Recognition of a HARE-type helix-turn-helix domain by an antibody Fv

The starting design is an antibody Fv with no reliably predicted position on its target, an HTH HARE-type domain-containing protein from Mucilaginibacter.

Target: MTHEQVIATLKTIADTGKPAGISKEDLQSLRGYNLIAPAEDEKTKAPGFALTKKGRVMLKANSK

Starting design: VH: EVQLVQSGAEVKKPGESLRISCKGSGYTFTDYYITWVRQMPGKGLEWMGRIYPGDSRINYSPSFQGHVTISADKSISTAYLQWSSLKASDTAMYYCARRDLLGPEIAEYWGQGTLVTVSS VL: DIQMTQSPSSLSASVGDRVTITCRASQSDFIIVNWYQQKPGKAPKLLIYADDTLVSGVPSRFSGSGSGTDFTLTISSLQPEDFATYYCQQQSLFSGSTFGQGTKVEIK

Structure prediction before any mutation:
Amino acid sequence: MTHEQVIATLKTIADTGKPAGISKEDLQSLRGYNLIAPAEDEKTKAPGFALTKKGRVMLKANSK
Amino acid sequence: EVQLVQSGAEVKKPGESLRISCKGSGYTFTDYYITWVRQMPGKGLEWMGRIYPGDSRINYSPSFQGHVTISADKSISTAYLQWSSLKASDTAMYYCARRDLLGPEIAEYWGQGTLVTVSS
Amino acid sequence: DIQMTQSPSSLSASVGDRVTITCRASQSDFIIVNWYQQKPGKAPKLLIYADDTLVSGVPSRFSGSGSGTDFTLTISSLQPEDFATYYCQQQSLFSGSTFGQGTKVEIK
Repeated sequence: MTHEQVIATLKTIADTGKPAGISKEDLQSLRGYNLIAPAEDEKTKAPGFALTKKGRVMLKANSK
Repeated sequence: EVQLVQSGAEVKKPGESLRISCKGSGYTFTDYYITWVRQMPGKGLEWMGRIYPGDSRINYSPSFQGHVTISADKSISTAYLQWSSLKASDTAMYYCARRDLLGPEIAEYWGQGTLVTVSS
Repeated sequence: DIQMTQSPSSLSASVGDRVTITCRASQSDFIIVNWYQQKPGKAPKLLIYADDTLVSGVPSRFSGSGSGTDFTLTISSLQPEDFATYYCQQQSLFSGSTFGQGTKVEIK
């Protein structure tokens, strides 16, 4: 993943809770660097992802 | 059951070529990185590089770039570490490893190691 | 490339002691730190992932902490099976990975 792809993907996960359009390699990379973690939607109980604290810091630091 | 099985020990002379292997089983080989780690006798662990067999993406440590070649053959679920010209300083134990970051729990699997001895 | 400075290089301790091992990364940009245990003749075993996450099946006496550039592995009450060599490992999102030099934990 490029730096731009990482930031865009973190934003998508922050906004939607879903890894839509993200390869298994990219999910492993984001989780492997502690930027995302598995999370459950509280209402639907559907599996998904959320940003970790480190992921939120990275997204904020790379947003305007 | 996830297993990484490495090729057997090697005794070589300086200047010879060598390719060692790491065969993965019990999982989808193309979905996970394979990492190579060197450990020289009595020394610590050294990260050499990794390959993603799904698209052949390779990352090398700067210390090993140009000194070894990492590759994979996905048709037989096997990763390789290769030297075109061995040196005595290549004497070491070599491990392959795979990490599972897709599941709810993190897991890591290591091969048994391949001892390479390079001596005159 | 990110350097990992691990200390001490060795220590002697008794069963029941609290053991602390530290690693310092030369840079803090988007890294995580993992901790490994290795016994003679064996492959390394992952203990702590991403600074402070205990790997399933690893005893709770092991813990990781730290952020930025300074990271710590703690064994709260050393057991006989914990005499081994310990390594920190950094992983960077945009560069490779590096191990620390190792810490040999020996029986006093």

All structures and changes in binding described here are computed, and none has been confirmed by measurement. H: and L: mark the binder's heavy and light chains, each numbered sequentially, and residues without a prefix belong to the target.

L:I32D/L:L93G is predicted to destabilize the complex. The substitutions remove hydrophobic side chains from CDR-L1 and CDR-L3, but neither design settles on the target, so contacts cannot explain the loss. The starting design remains the running best.

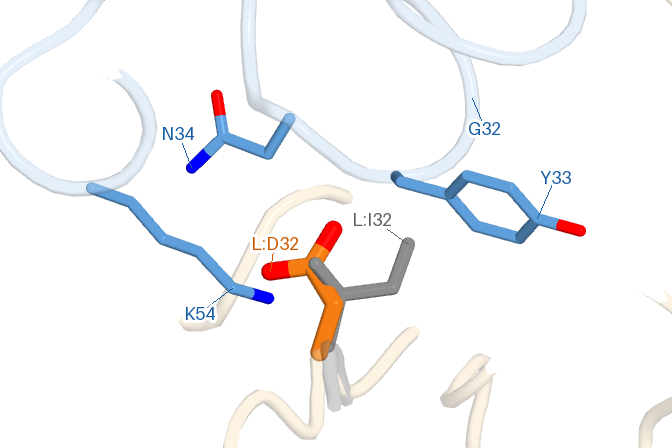
L:I32D beside target G32, Y33, N34 and K54, with the old side chain gray, the new one orange and target residues blue. The close-ups each come from a single predicted structure, whose polar contacts are dashed; the text goes by what most predictions agree on, which may be fewer bonds.

The computed verdict on L:A50N is beneficial. The Fv now takes a defined position, with the new CDR-L2 asparagine against N34 in a target loop. An amide reaches farther than alanine's methyl group and plausibly suits this polar neighbor. This design becomes the running best.

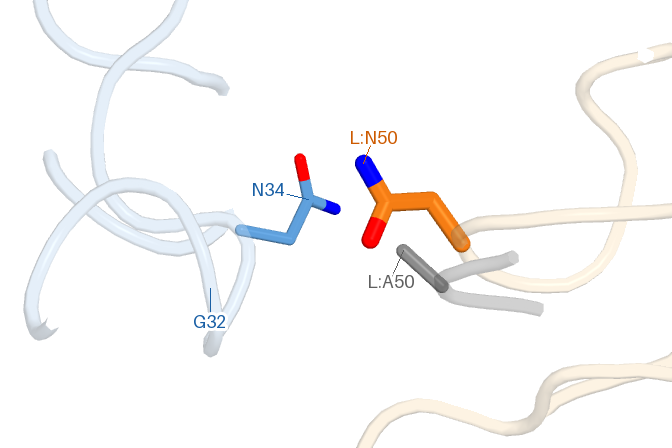
L:A50N with target G32 and N34.

Following H:G103N, the target is expected to be bound far worse than by the running best. The CDR-H3 glycine makes a backbone hydrogen bond to R31, whereas the variant has no dependable placement. Asparagine may disturb the loop, though no contact shows how.

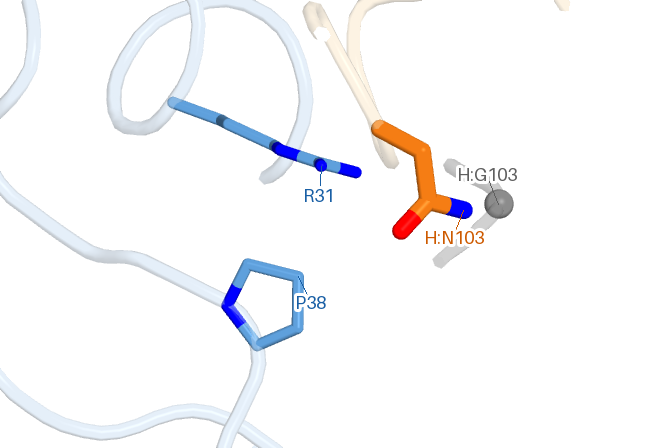
H:G103N laid onto the earlier design's pose, with target R31 and P38.

The predicted binding call for H:Y52L/L:Y49R/L:S92L is a large loss. In the running best, H:Y52 of CDR-H2 rests on E25, the backbone of L:S92 hydrogen-bonds to Y33, and framework residue L:Y49 makes no lasting contact. The variant cannot be placed reliably, and the responsible substitution is unclear.

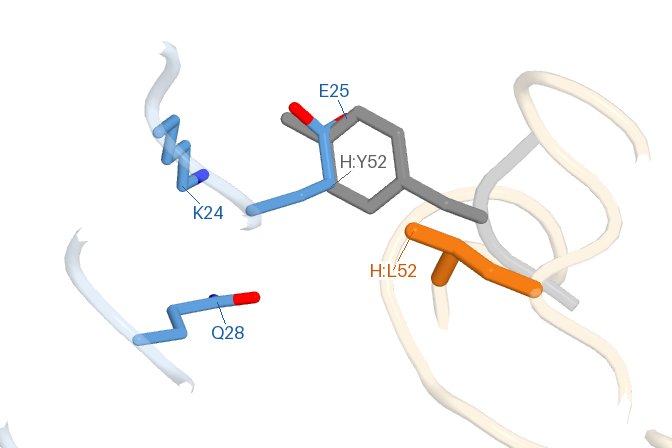
H:Y52L with target K24, E25 and Q28.

Predicted affinity for H:Y52F/H:G103T/L:I32V goes up. H:F52 keeps a ring against E25, and H:T103 keeps the backbone bond to R31, so glycine is not essential there. The shorter L:V32 holds Y33 but releases N34. Elsewhere, L:F94 reaches T2 and L:D51 loses its salt bridge to K54. These shifts do not clearly explain the gain, and all three substitutions pass into the running best.

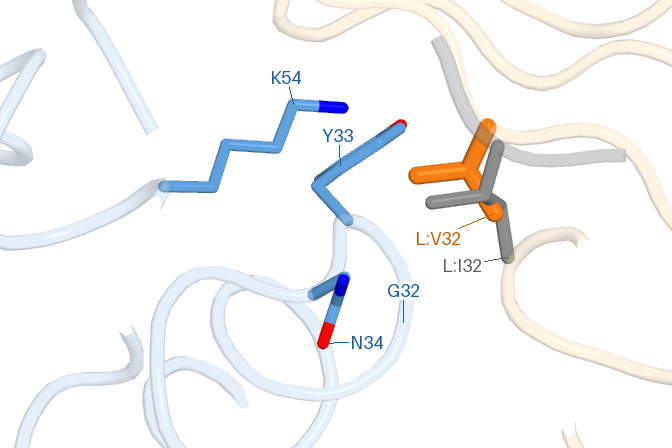
L:I32V with target G32, Y33, N34 and K54.

H:Y33F/L:S92G is predicted to stabilize the complex. Without its hydroxyl, the CDR-H1 ring gives up hydrogen bonds to E25 and S29 and lies against both E25 and Q28. L:G92 only grazes Y33, as the serine now does. L:L93 gains S29, while H:Y32 eases off Q28 and L:F94 leaves T2 and target residue H3. Ring packing may matter more here than hydrogen bonding, although neither substitution is isolated. Both join the running best.

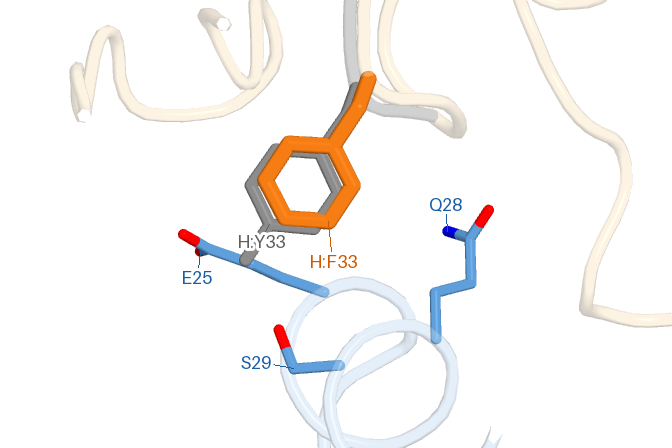
H:Y33F with target E25, Q28 and S29.

The computed verdict on H:F33L/H:L102P/L:Y49K is strongly detrimental. H:L33 loses the ring's hold on E25 and Q28, and H:P102 meets G32 instead of K24 and Q28. L:K49, like the tyrosine, stays out of steady contact. H:D31 and H:L101 also lose contacts, despite light-chain gains at T2, Y33 and L35. A smaller side chain and a backbone-restricting proline may together loosen the heavy chain's fit on the helix.

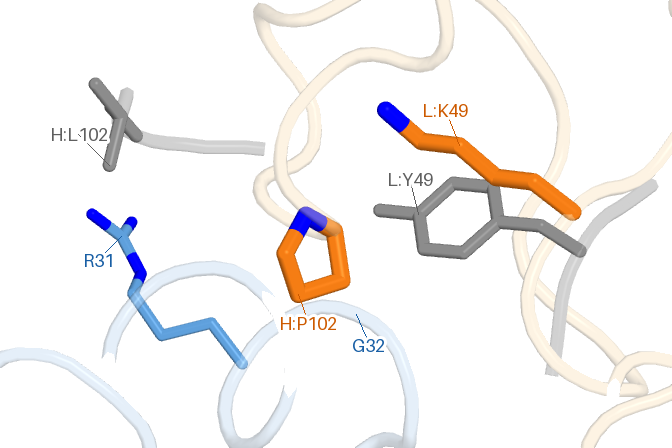
H:L102P/L:Y49K with target R31 and G32, the old binder laid onto the new pose.

Following H:I106V/L:V55L, the target is expected to be bound about as well as by the running best. Shortening H:I106 in CDR-H3 leaves only a faint touch on R31, and L:55 in CDR-L2 has no persistent contact either way. Both positions appear peripheral, and neither substitution is kept.

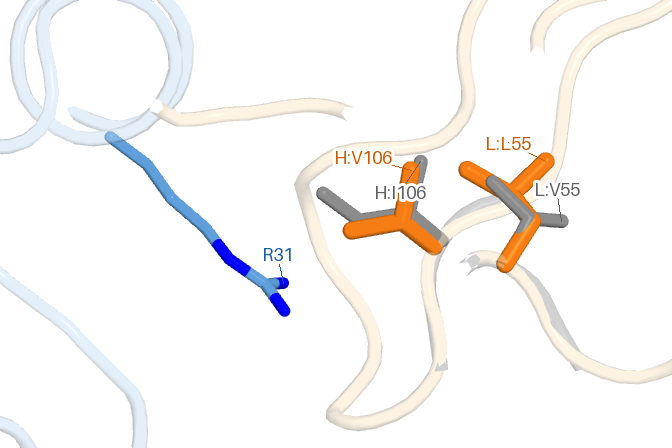
H:I106V/L:V55L with target R31.

The predicted binding call for H:D55S is essentially no change. In CDR-H2, serine replaces a negative charge near E25 with a hydrogen bond to it, while H:F52 gains packing on K24 and H:R57 on E25. The repulsion may have cost little, perhaps because H:R57 already pairs with E25. The running best keeps its aspartate.

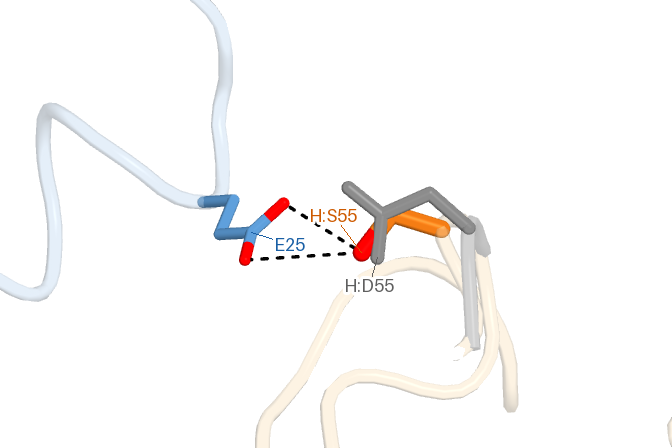
H:D55S with target E25.

Predicted affinity for H:D55N/H:L102D/L:F30R falls sharply. H:N55 hydrogen-bonds to E25 much as serine does, making it the least likely cause. H:D102 leaves K24 and only brushes Q28 and P38. In CDR-L1, L:R30 retains Y33 but loses the phenylalanine's contacts with K54, V57 and M58. H:D31 also loses its bond to Q28, and L:L93 leaves S29. Charged groups probably replace these hydrophobic side chains poorly.

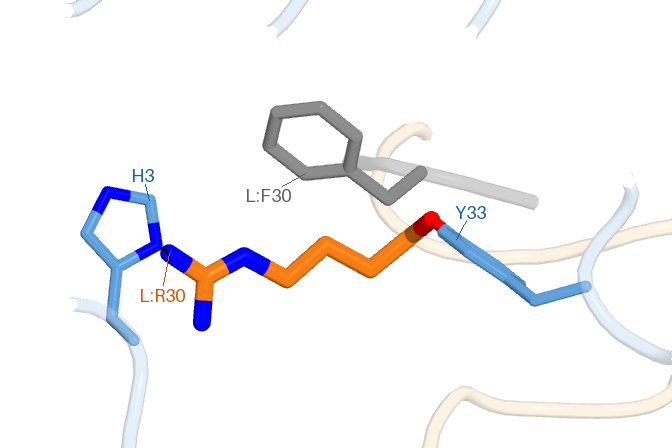
L:F30R with target residues H3 and Y33, the old binder laid onto the new pose.

H:Y32Q/H:L101T/L:F30Y is predicted to destabilize the complex greatly. H:Q32 turns a marginal CDR-H1 contact with Q28 into a hydrogen bond. H:T101 in CDR-H3 retains R31 but loses Q28 and G32, and L:Y30 retains Y33 and M58 but loses K54 and V57. New packing on K24, E25 and L27 apparently cannot compensate for more polar side chains at these two sites.

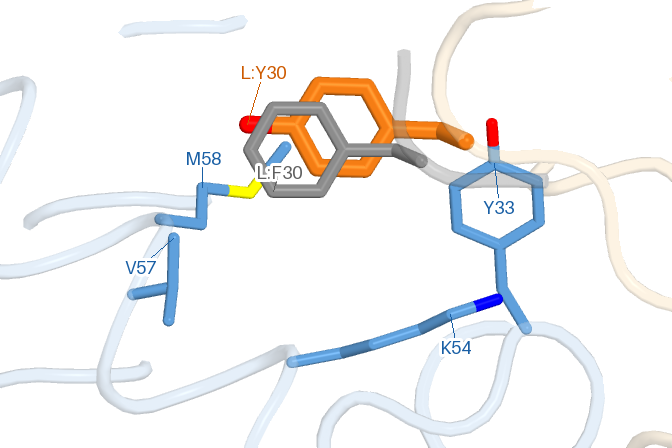
L:F30Y with target Y33, K54, V57 and M58.

The computed verdict on H:F52Y/H:T103N/L:F30V is strongly detrimental. The variant has no trustworthy placement, so its contacts cannot be read. Tyrosine at H:52 has already proved compatible with a defined pose. Suspicion therefore falls on H:N103, which earlier upset the pose alone, and on L:V30, probably too short to span Y33, K54, V57 and M58.

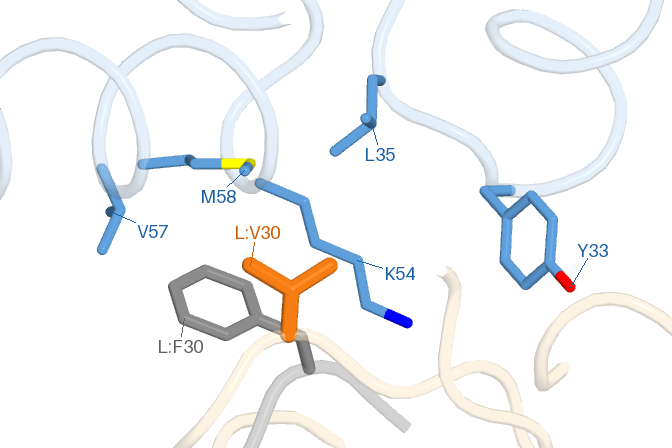
L:F30V with target Y33, L35, K54, V57 and M58.

Following H:F33Y/L:Y49A/L:F94R, the target is expected to be bound worse than by the running best. H:Y33 recovers its hydrogen bonds to E25 and S29 but leaves Q28. L:49 still makes no steady contact, and L:R94 in CDR-L3 abandons the phenylalanine's hydrophobic partners, M1 and V6. Although L:N50 gains a bond to the R31 backbone, L:F30 loses Y33 and H:L101 loses G32. Lost packing seems to outweigh the added hydrogen bonds.

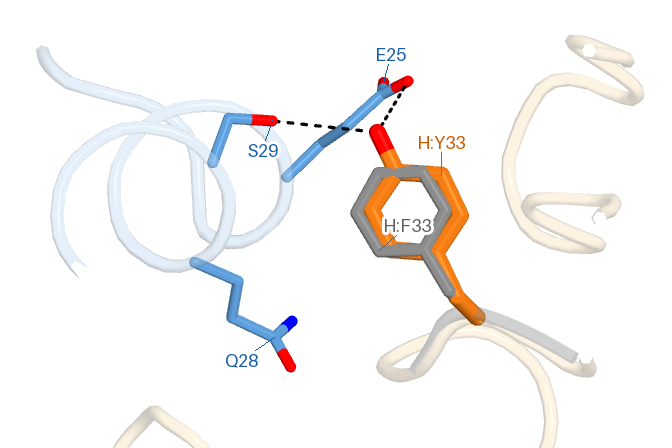
H:F33Y with target E25, Q28 and S29.

The predicted binding call for H:Y32P/H:R57K/L:F94N is a loss. H:P32 skims Q28 as the tyrosine does. H:K57 lies against E25 without the arginine's salt bridge, and L:N94 exchanges packing on M1 and V6 for a hydrogen bond to the M1 backbone. H:R50 and H:D100 bond to S29 and Q28, but H:L101 and H:L102 lose packing. Again, hydrogen bonds appear to be poor compensation.

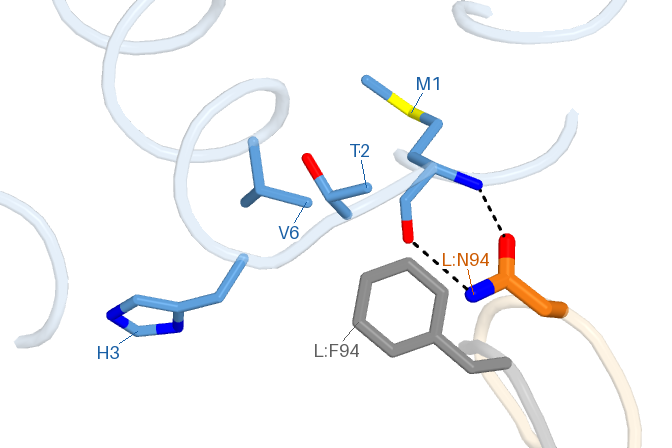
L:F94N with target residues M1, T2, H3 and V6.

Predicted affinity for H:L101T goes down. Threonine keeps the backbone bond to R31, stays against Q28 and adds a hydrogen bond to it, but loses the leucine's packing on R31 and G32. With no other substitution present, this suggests that the site rewards a larger nonpolar side chain.

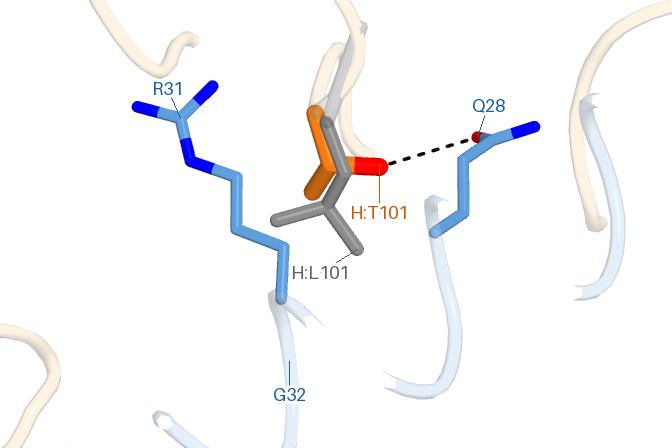
H:L101T with target Q28, R31 and G32.

The best design overall carries H:Y33F/H:Y52F/H:G103T/L:I32V/L:A50N/L:S92G. It is predicted to bind far better than the start, with moderate confidence in its modelled interface.

Final design: VH: EVQLVQSGAEVKKPGESLRISCKGSGYTFTDYFITWVRQMPGKGLEWMGRIFPGDSRINYSPSFQGHVTISADKSISTAYLQWSSLKASDTAMYYCARRDLLTPEIAEYWGQGTLVTVSS VL: DIQMTQSPSSLSASVGDRVTITCRASQSDFIVVNWYQQKPGKAPKLLIYNDDTLVSGVPSRFSGSGSGTDFTLTISSLQPEDFATYYCQQQGLFSGSTFGQGTKVEIK

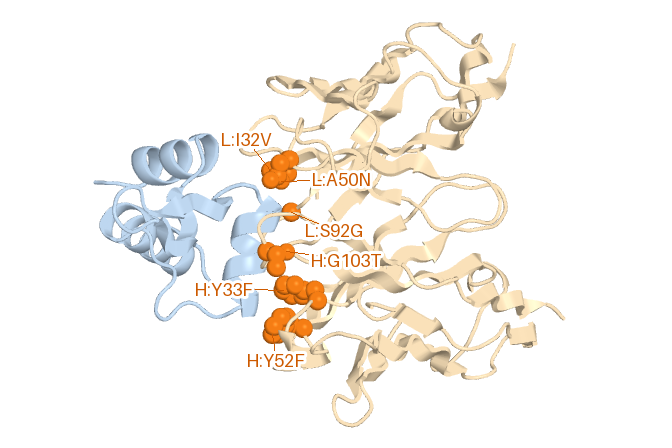
The whole final complex, with the target pale blue, the binder pale orange and side chains that differ from the start as orange spheres.

The predictions favor a binder that covers the target helix from K24 to Y33 with nonpolar side chains: phenylalanines at H:33 and H:52 against E25, and leucines at H:101 and H:102 around Q28. Backbone hydrogen bonds from H:101, H:103 and H:104 hold R31, while H:D31 and H:R57 form salt bridges with K24 and E25. On the light chain, the predictions favor asparagine at L:50 beside N34, phenylalanine at L:30 across Y33, K54, V57 and M58, and phenylalanine at L:94 on M1 and V6, with hydrophobic L:V32 and L:L93 against Y33.

The predictions disfavor asparagine at H:103 and threonine at H:101, and give no reward for removing the charge at H:55. The other preferences rest on combined substitutions and are less certain, but they generally argue against making the packing residues small, charged or polar, even when a hydrogen bond is gained.